# Side-chain preferences of a nanobody against a Halothiobacillus STAS domain

A serine in a loop just beyond a helix lies at the centre of the site examined here, on a STAS domain-containing protein from Halothiobacillus. A ranked series of nanobody designs explores this surface, each adding one mutation to the parent sequence, the best design up to that point. All structures are predicted and all outcomes computed from the modelled interface, not measured.

Target sequence: MDEQSMSESITLVTEPGKIMLRGALVRSQIERLASFDLPELDGQVPGTRMEVALGQVRAIDTAGLAFLLCWQSQAAARSVSVRYTHPPKALQPMMTVYGLKDLLAVDGL

Starting nanobody: QWQLVESGGGLVQAGGSLRLSCTASGFTISNYNMGWYRQTAGNEREWVAFIDISGSTRYADSVKGRFTISRDNAKNTVYLQMNSLKPEDTAVYYCAAHNPYNPGAELYWGQGTPVTVSS

Numbering is sequential along each chain and follows no antibody scheme. At the outset, the target's Ser79 meets all three binding loops of the nanobody (CDR1, CDR2 and CDR3). In the nanobody framework, Trp47 rests against target Val45 and Pro46, and Tyr37 hydrogen-bonds to the Pro46 backbone.

## CDR1 and CDR2 at the end of the helix

The first design mutates asparagine 33 to valine in CDR1, where the asparagine hydrogen-bonds to target Ser79 and the backbone of Ala77. Predicted affinity falls sharply. No reliable pose emerges, probably because valine's side chain can make neither bond.

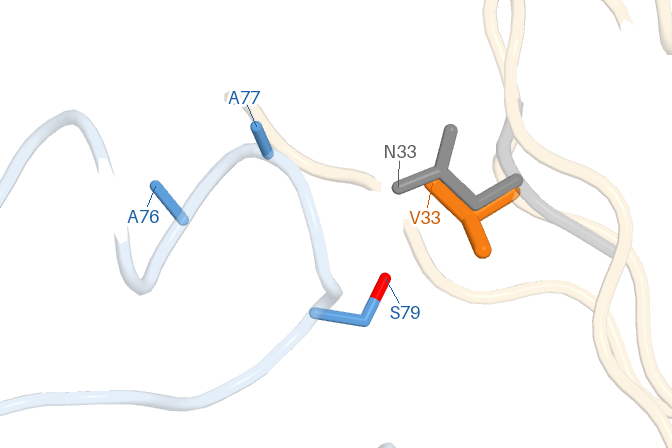
Asparagine 33 to valine, overlaid on the parent pose near target Ala76, Ala77 and Ser79, with the old side chain gray, the new orange and target residues blue. Dashes in these pictures mark polar contacts in a single prediction; only those that persist from model to model count as bonds in the text.

In CDR2, arginine 58 to leucine replaces a residue that bonds to the backbone of target Asp42 and Gln44 and lies against the like-charged Arg78. Predicted binding is essentially unchanged, and the parent sequence stays. Leucine only grazes target Pro46 and Arg78; relief of repulsion may offset the lost bonds.

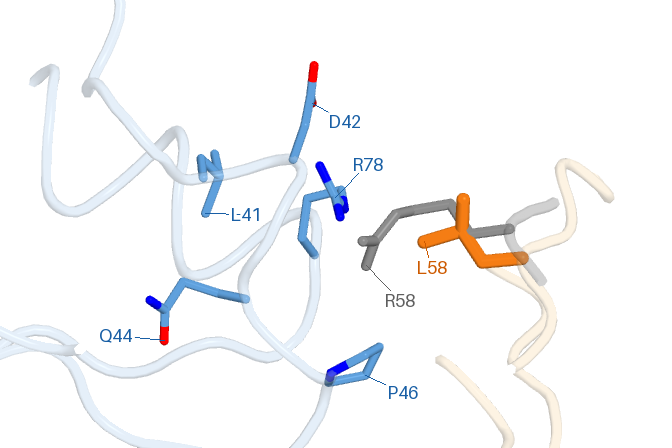
Arginine 58 to leucine, with target Asp42, Gln44, Pro46 and Arg78.

Phenylalanine 50 to tyrosine adds a hydroxyl to the CDR2 ring that sits on target Pro46, Arg78 and Ser79. The predicted loss is large. The complex cannot be modelled with confidence, suggesting that the hydroxyl lacks room or a polar partner.

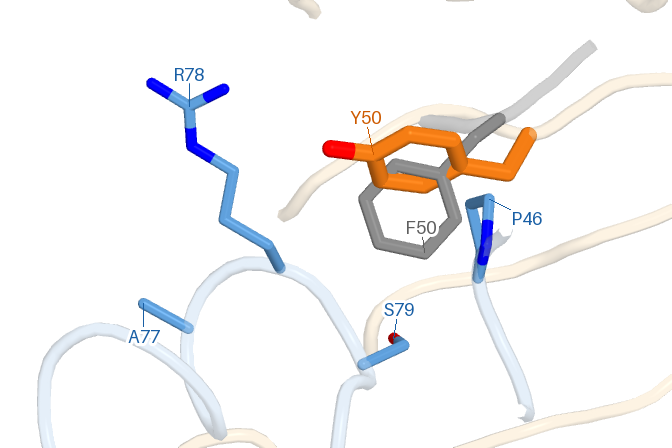
Phenylalanine 50 to tyrosine, beside target Pro46, Arg78 and Ser79.

Phenylalanine 50 to leucine offers the same three target residues a smaller, aliphatic group. Predicted binding is reduced. The pose is again uncertain, so the site seems to favor phenylalanine's particular shape over hydrophobicity alone.

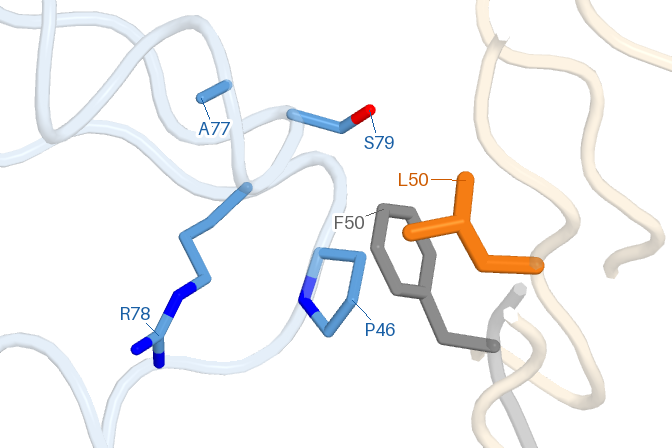
Phenylalanine 50 to leucine, beside target Pro46, Arg78 and Ser79.

## The surroundings of target Ser79

In CDR3, leucine 107 to phenylalanine enlarges a side chain that only brushes target Gly47. Predicted affinity rises, and this design becomes the parent sequence. The ring lies against target Gly47 and Ser79, plausibly covering surface that leucine cannot reach. Nanobody His98 also gains a hydrogen bond to Ser79, although it and Pro103 give up some packing.

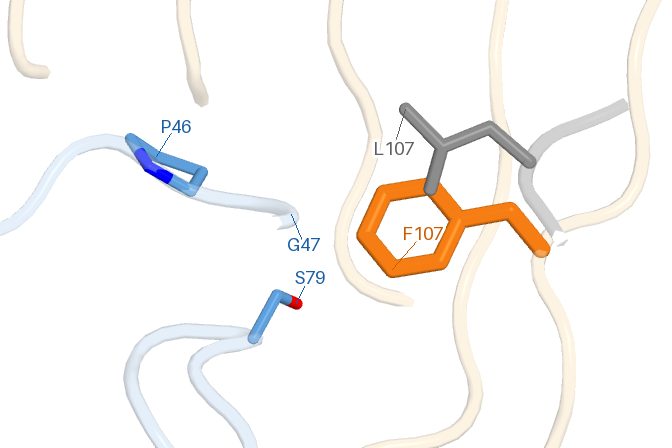
Leucine 107 to phenylalanine, with target Pro46, Gly47 and Ser79.

Asparagine 33 to serine puts a shorter polar group in place of the amide bonded to target Ala77 and Ser79. Predicted binding is greatly reduced. No dependable pose is found, perhaps because a single hydroxyl cannot bridge both partners.

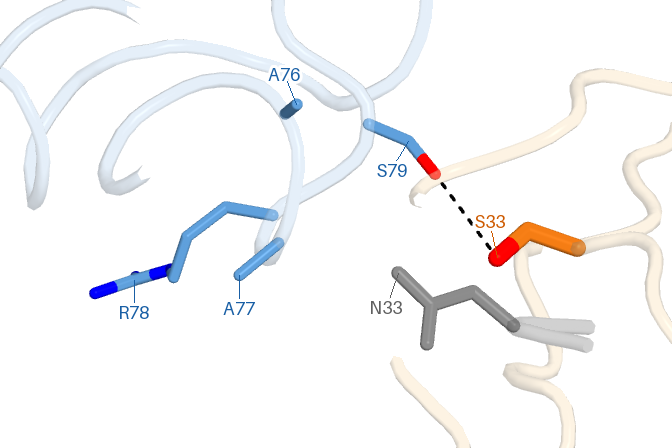
Asparagine 33 to serine, near target Ala77 and Ser79.

The next design mutates proline 103 to leucine in CDR3, where the proline now touches target Gln72 and Ala76. Predicted affinity holds level, and proline is retained. Leucine contacts target Gln72 and Ser73, apparently trading one patch of helix for a comparable one.

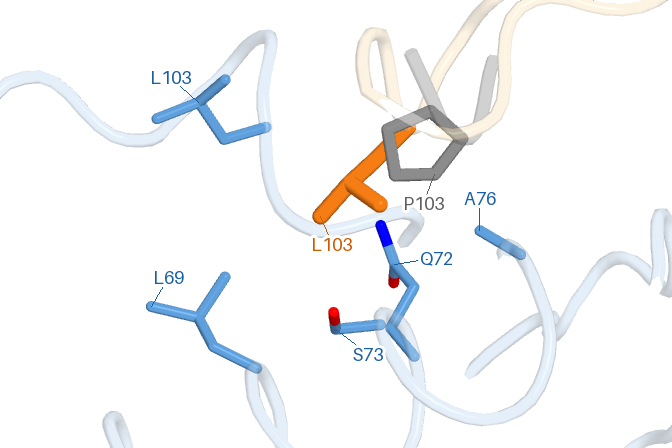
Proline 103 to leucine, against target Gln72, Ser73 and Ala76.

Arginine 58 to histidine places a ring where arginine reaches the backbone of target Asp42 and Gln44. A large predicted loss follows, with no trustworthy pose. Since leucine is tolerated without those bonds, the likelier cause is a poor fit of the rigid, polar ring.

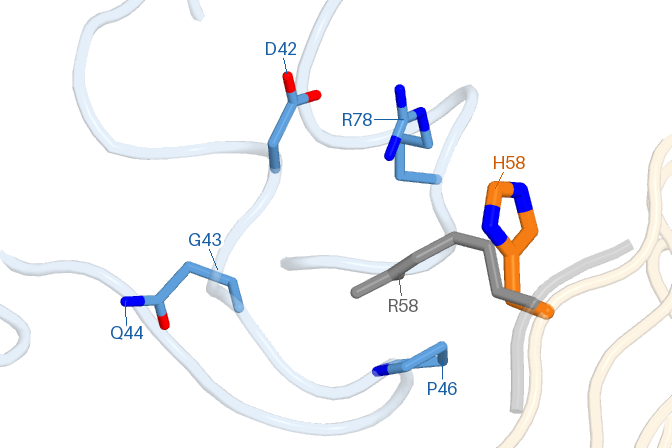
Arginine 58 to histidine, with target Asp42, Gln44 and Arg78.

## CDR3 along the helix and the C-terminal loop

Glycine 104 to leucine adds a side chain at a CDR3 position with no consistent target contact. Predicted binding is improved, and the mutation is carried forward. The leucine settles against the target's Asp102, Leu103 and Ala105, and this added burial probably outweighs the contact that nanobody Pro103 loses with target Ala76.

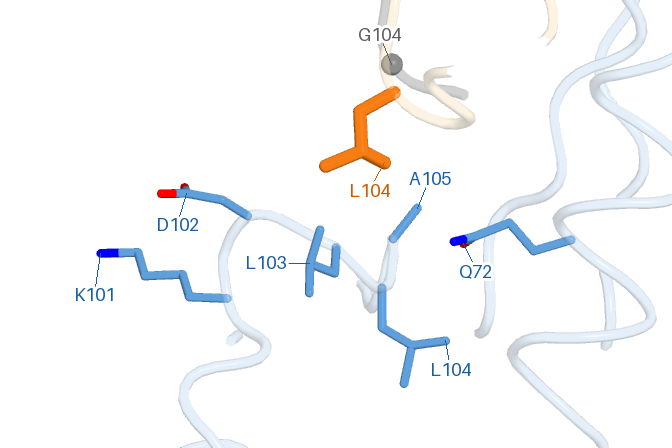
Glycine 104 to leucine, facing target Asp102, Leu103 and Ala105.

Proline 100 to methionine alters a CDR3 residue that skims target Ala76 and Ala77. Predicted affinity falls. Methionine does pack against Ala77, so the contacts do not explain the result; proline may help to shape the loop.

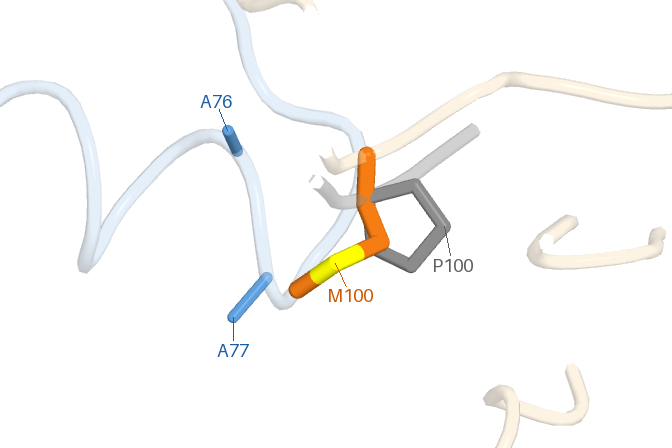
Proline 100 to methionine, beside target Ala76 and Ala77.

Proline 103 to leucine recurs in the current parent sequence, where the proline touches only target Gln72. Predicted binding is about the same, and proline stays. The leucine meets target Gln72 and Ser73, and its backbone bonds to Gln72, yet these contacts appear to bring little net benefit.

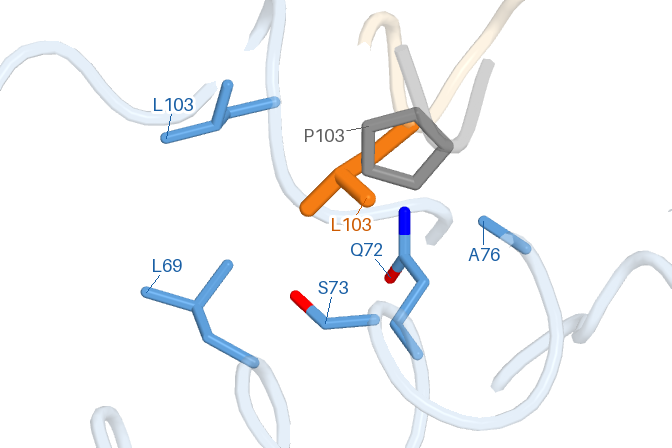
Proline 103 to leucine, with target Gln72, Ser73 and Leu103.

Leucine 104 to aspartate introduces a negative charge where the nanobody leans on target Asp102, Leu103 and Ala105. The result is a predicted loss. Aspartate forms a salt bridge with target Arg83, which seemingly cannot repay the lost nonpolar packing.

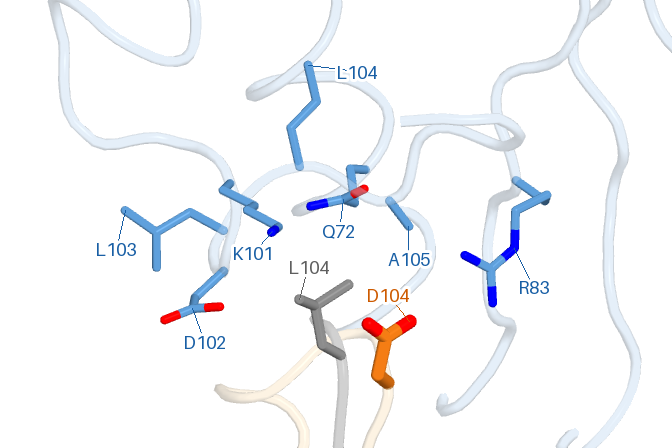
Leucine 104 to aspartate, with target Arg83, Asp102, Leu103 and Ala105.

## The hydrogen-bond partners of target Ser79

Asparagine 33 to phenylalanine exchanges the amide bonded to target Ala77 and Ser79 for a bulky ring. Predicted affinity falls steeply. The nanobody adopts a different pose, with the ring scarcely reaching target Ser73. As with valine and serine, the original arrangement appears to depend on asparagine's bonding geometry.

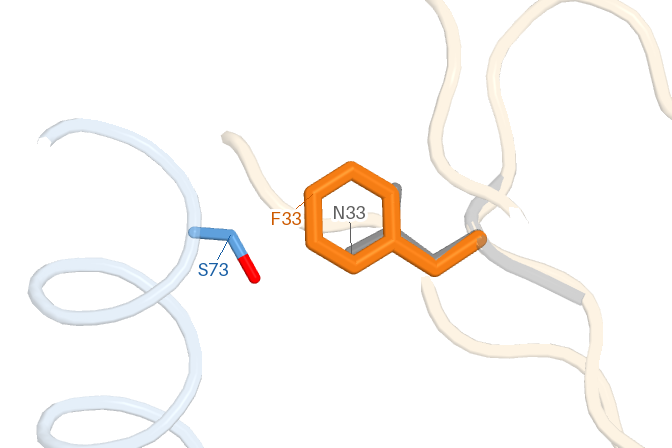
Asparagine 33 to phenylalanine near target Ser73, with the parent nanobody overlaid on the new pose.

In CDR3, histidine 98 to alanine removes a ring that both rests on target Ser79 and hydrogen-bonds to it. Predicted binding is reduced. Alanine makes only marginal contact with the serine, and nanobody Phe50 loses its packing against target Arg78; both changes may contribute.

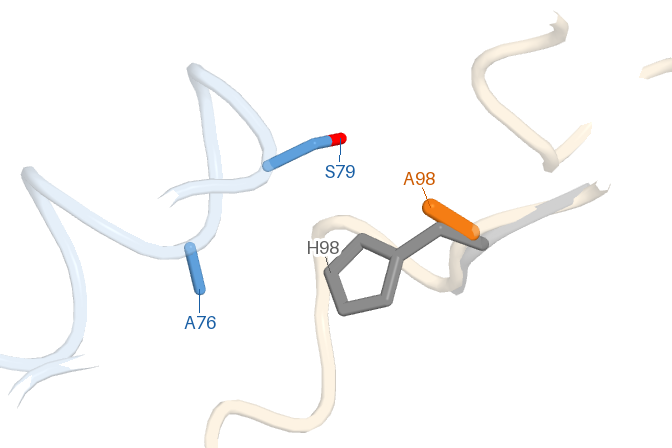
Histidine 98 to alanine, near target Ala76 and Ser79.

Histidine 98 to arginine makes this partner of target Ser79 longer and positively charged. The design shows a large predicted loss. It has no reliable placement, possibly because arginine is too long for so central a position.

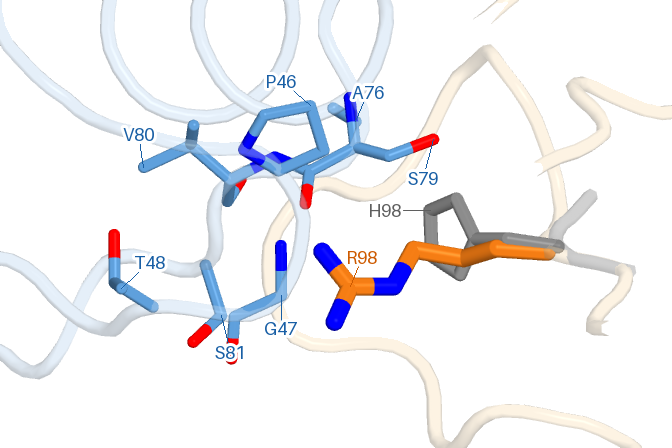
Histidine 98 to arginine, overlaid on the parent pose among target Pro46, Gly47, Ala76 and Ser79.

With histidine 98 to leucine, the residue bonded to target Ser79 becomes nonpolar but stays similar in size. Predicted binding is strongly reduced. Leucine still touches the serine, but the hydrogen bond is gone and the pose shifts. Taken with alanine and arginine, this suggests that ill-matched bulk costs more here than empty space.

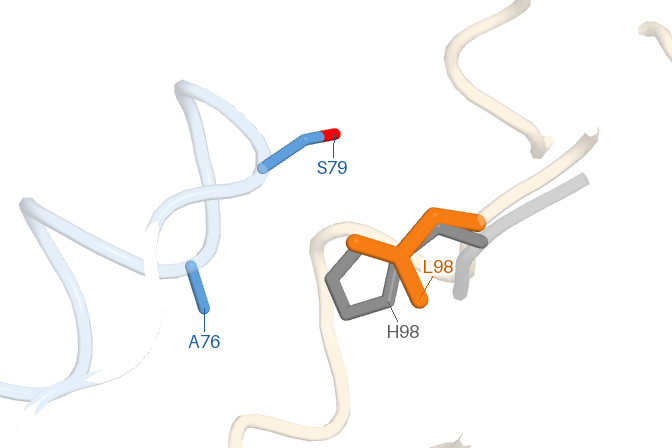
Histidine 98 to leucine, near target Ala76 and Ser79.

## The flanks of the interface

Asparagine 102 to isoleucine changes a CDR3 residue that has no stable contact with the target. There is a predicted gain, and the design becomes the parent sequence. Isoleucine makes no stable contact either. However, nanobody Pro103 moves from target Gln72 to target Leu103, and nanobody Leu104 now also reaches the target's own Leu104, which suggests an indirect effect through loop shape.

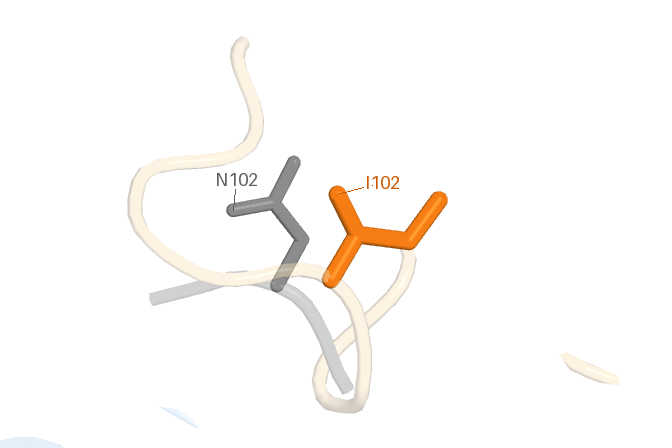
Asparagine 102 to isoleucine, with no target residue near enough to draw.

Leucine 104 to arginine brings a positive charge to the side chain lying along target Asp102 through Ala105. Predicted affinity falls. Arginine bonds to the backbone of target Leu104 but keeps its packing only with Ala105. As with aspartate, a polar interaction seems a poor exchange for broad nonpolar contact.

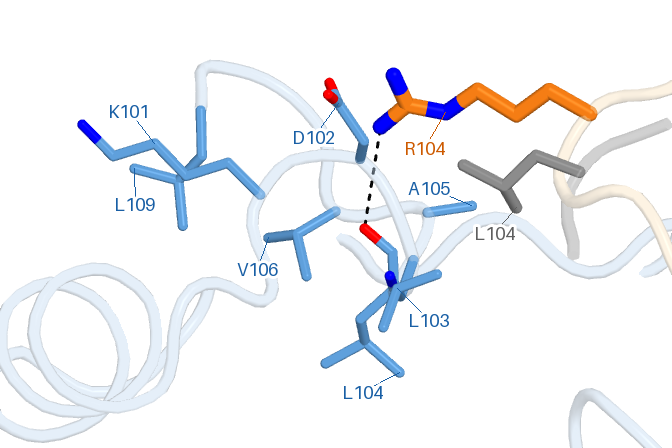
Leucine 104 to arginine, facing target Asp102, Leu103, Leu104 and Ala105.

Arginine 58 to lysine conserves the charge of the residue that bonds to target Asp42 and Gln44 close to Arg78. Predicted binding is effectively unchanged, so arginine remains. Lysine keeps both backbone bonds without the close approach to Arg78, and apparently serves as an equivalent.

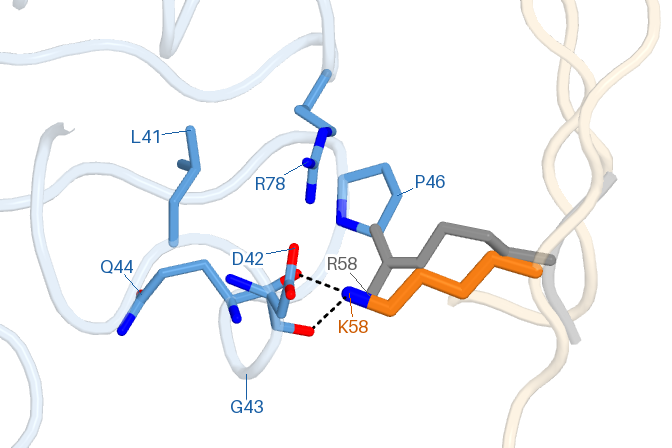
Arginine 58 to lysine, with target Asp42, Gln44 and Arg78.

## The interface as a whole

The best design combines leucine 107 to phenylalanine, glycine 104 to leucine and asparagine 102 to isoleucine, all in CDR3. Its predicted binding is greatly improved over the starting nanobody, and its interface is modelled with confidence.

Final sequence: QWQLVESGGGLVQAGGSLRLSCTASGFTISNYNMGWYRQTAGNEREWVAFIDISGSTRYADSVKGRFTISRDNAKNTVYLQMNSLKPEDTAVYYCAAHNPYIPLAEFYWGQGTPVTVSS

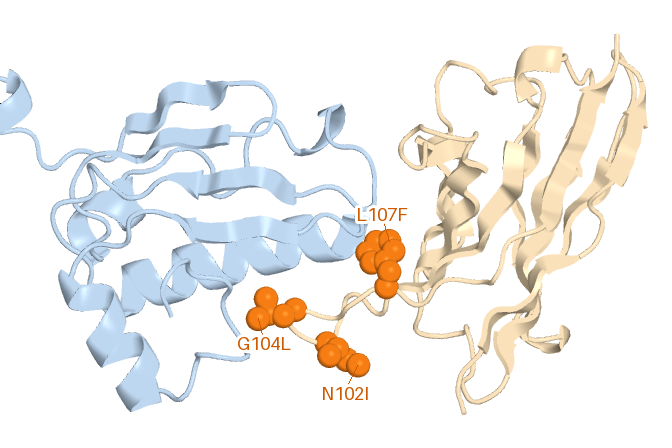
The final complex, with the target pale blue, the nanobody pale orange and the mutated side chains as orange spheres.

The predictions favor a binder with a closely matched core around target Pro46 and Ser79: asparagine at position 33 and histidine at 98 for hydrogen bonding, and phenylalanine at 50 for packing. Every replacement tried at these positions reduces predicted binding, even the addition of a single hydroxyl. Framework Tyr37 and Trp47 also contact target Pro46, but their tolerance of mutation is untested.

Around this core, the predictions favor hydrophobic side chains in CDR3: an aromatic ring at 107 over target Gly47 and Ser79, leucine at 104 against the target's C-terminal loop, and isoleucine at 102, probably acting indirectly. Nanobody position 103 accepts proline or leucine, and position 58 accepts arginine, lysine or leucine. The changes to avoid, on this computed evidence, are histidine at 58, methionine for the proline at 100, a charge of either sign at 104 and, above all, disturbance of the core around the target's serine.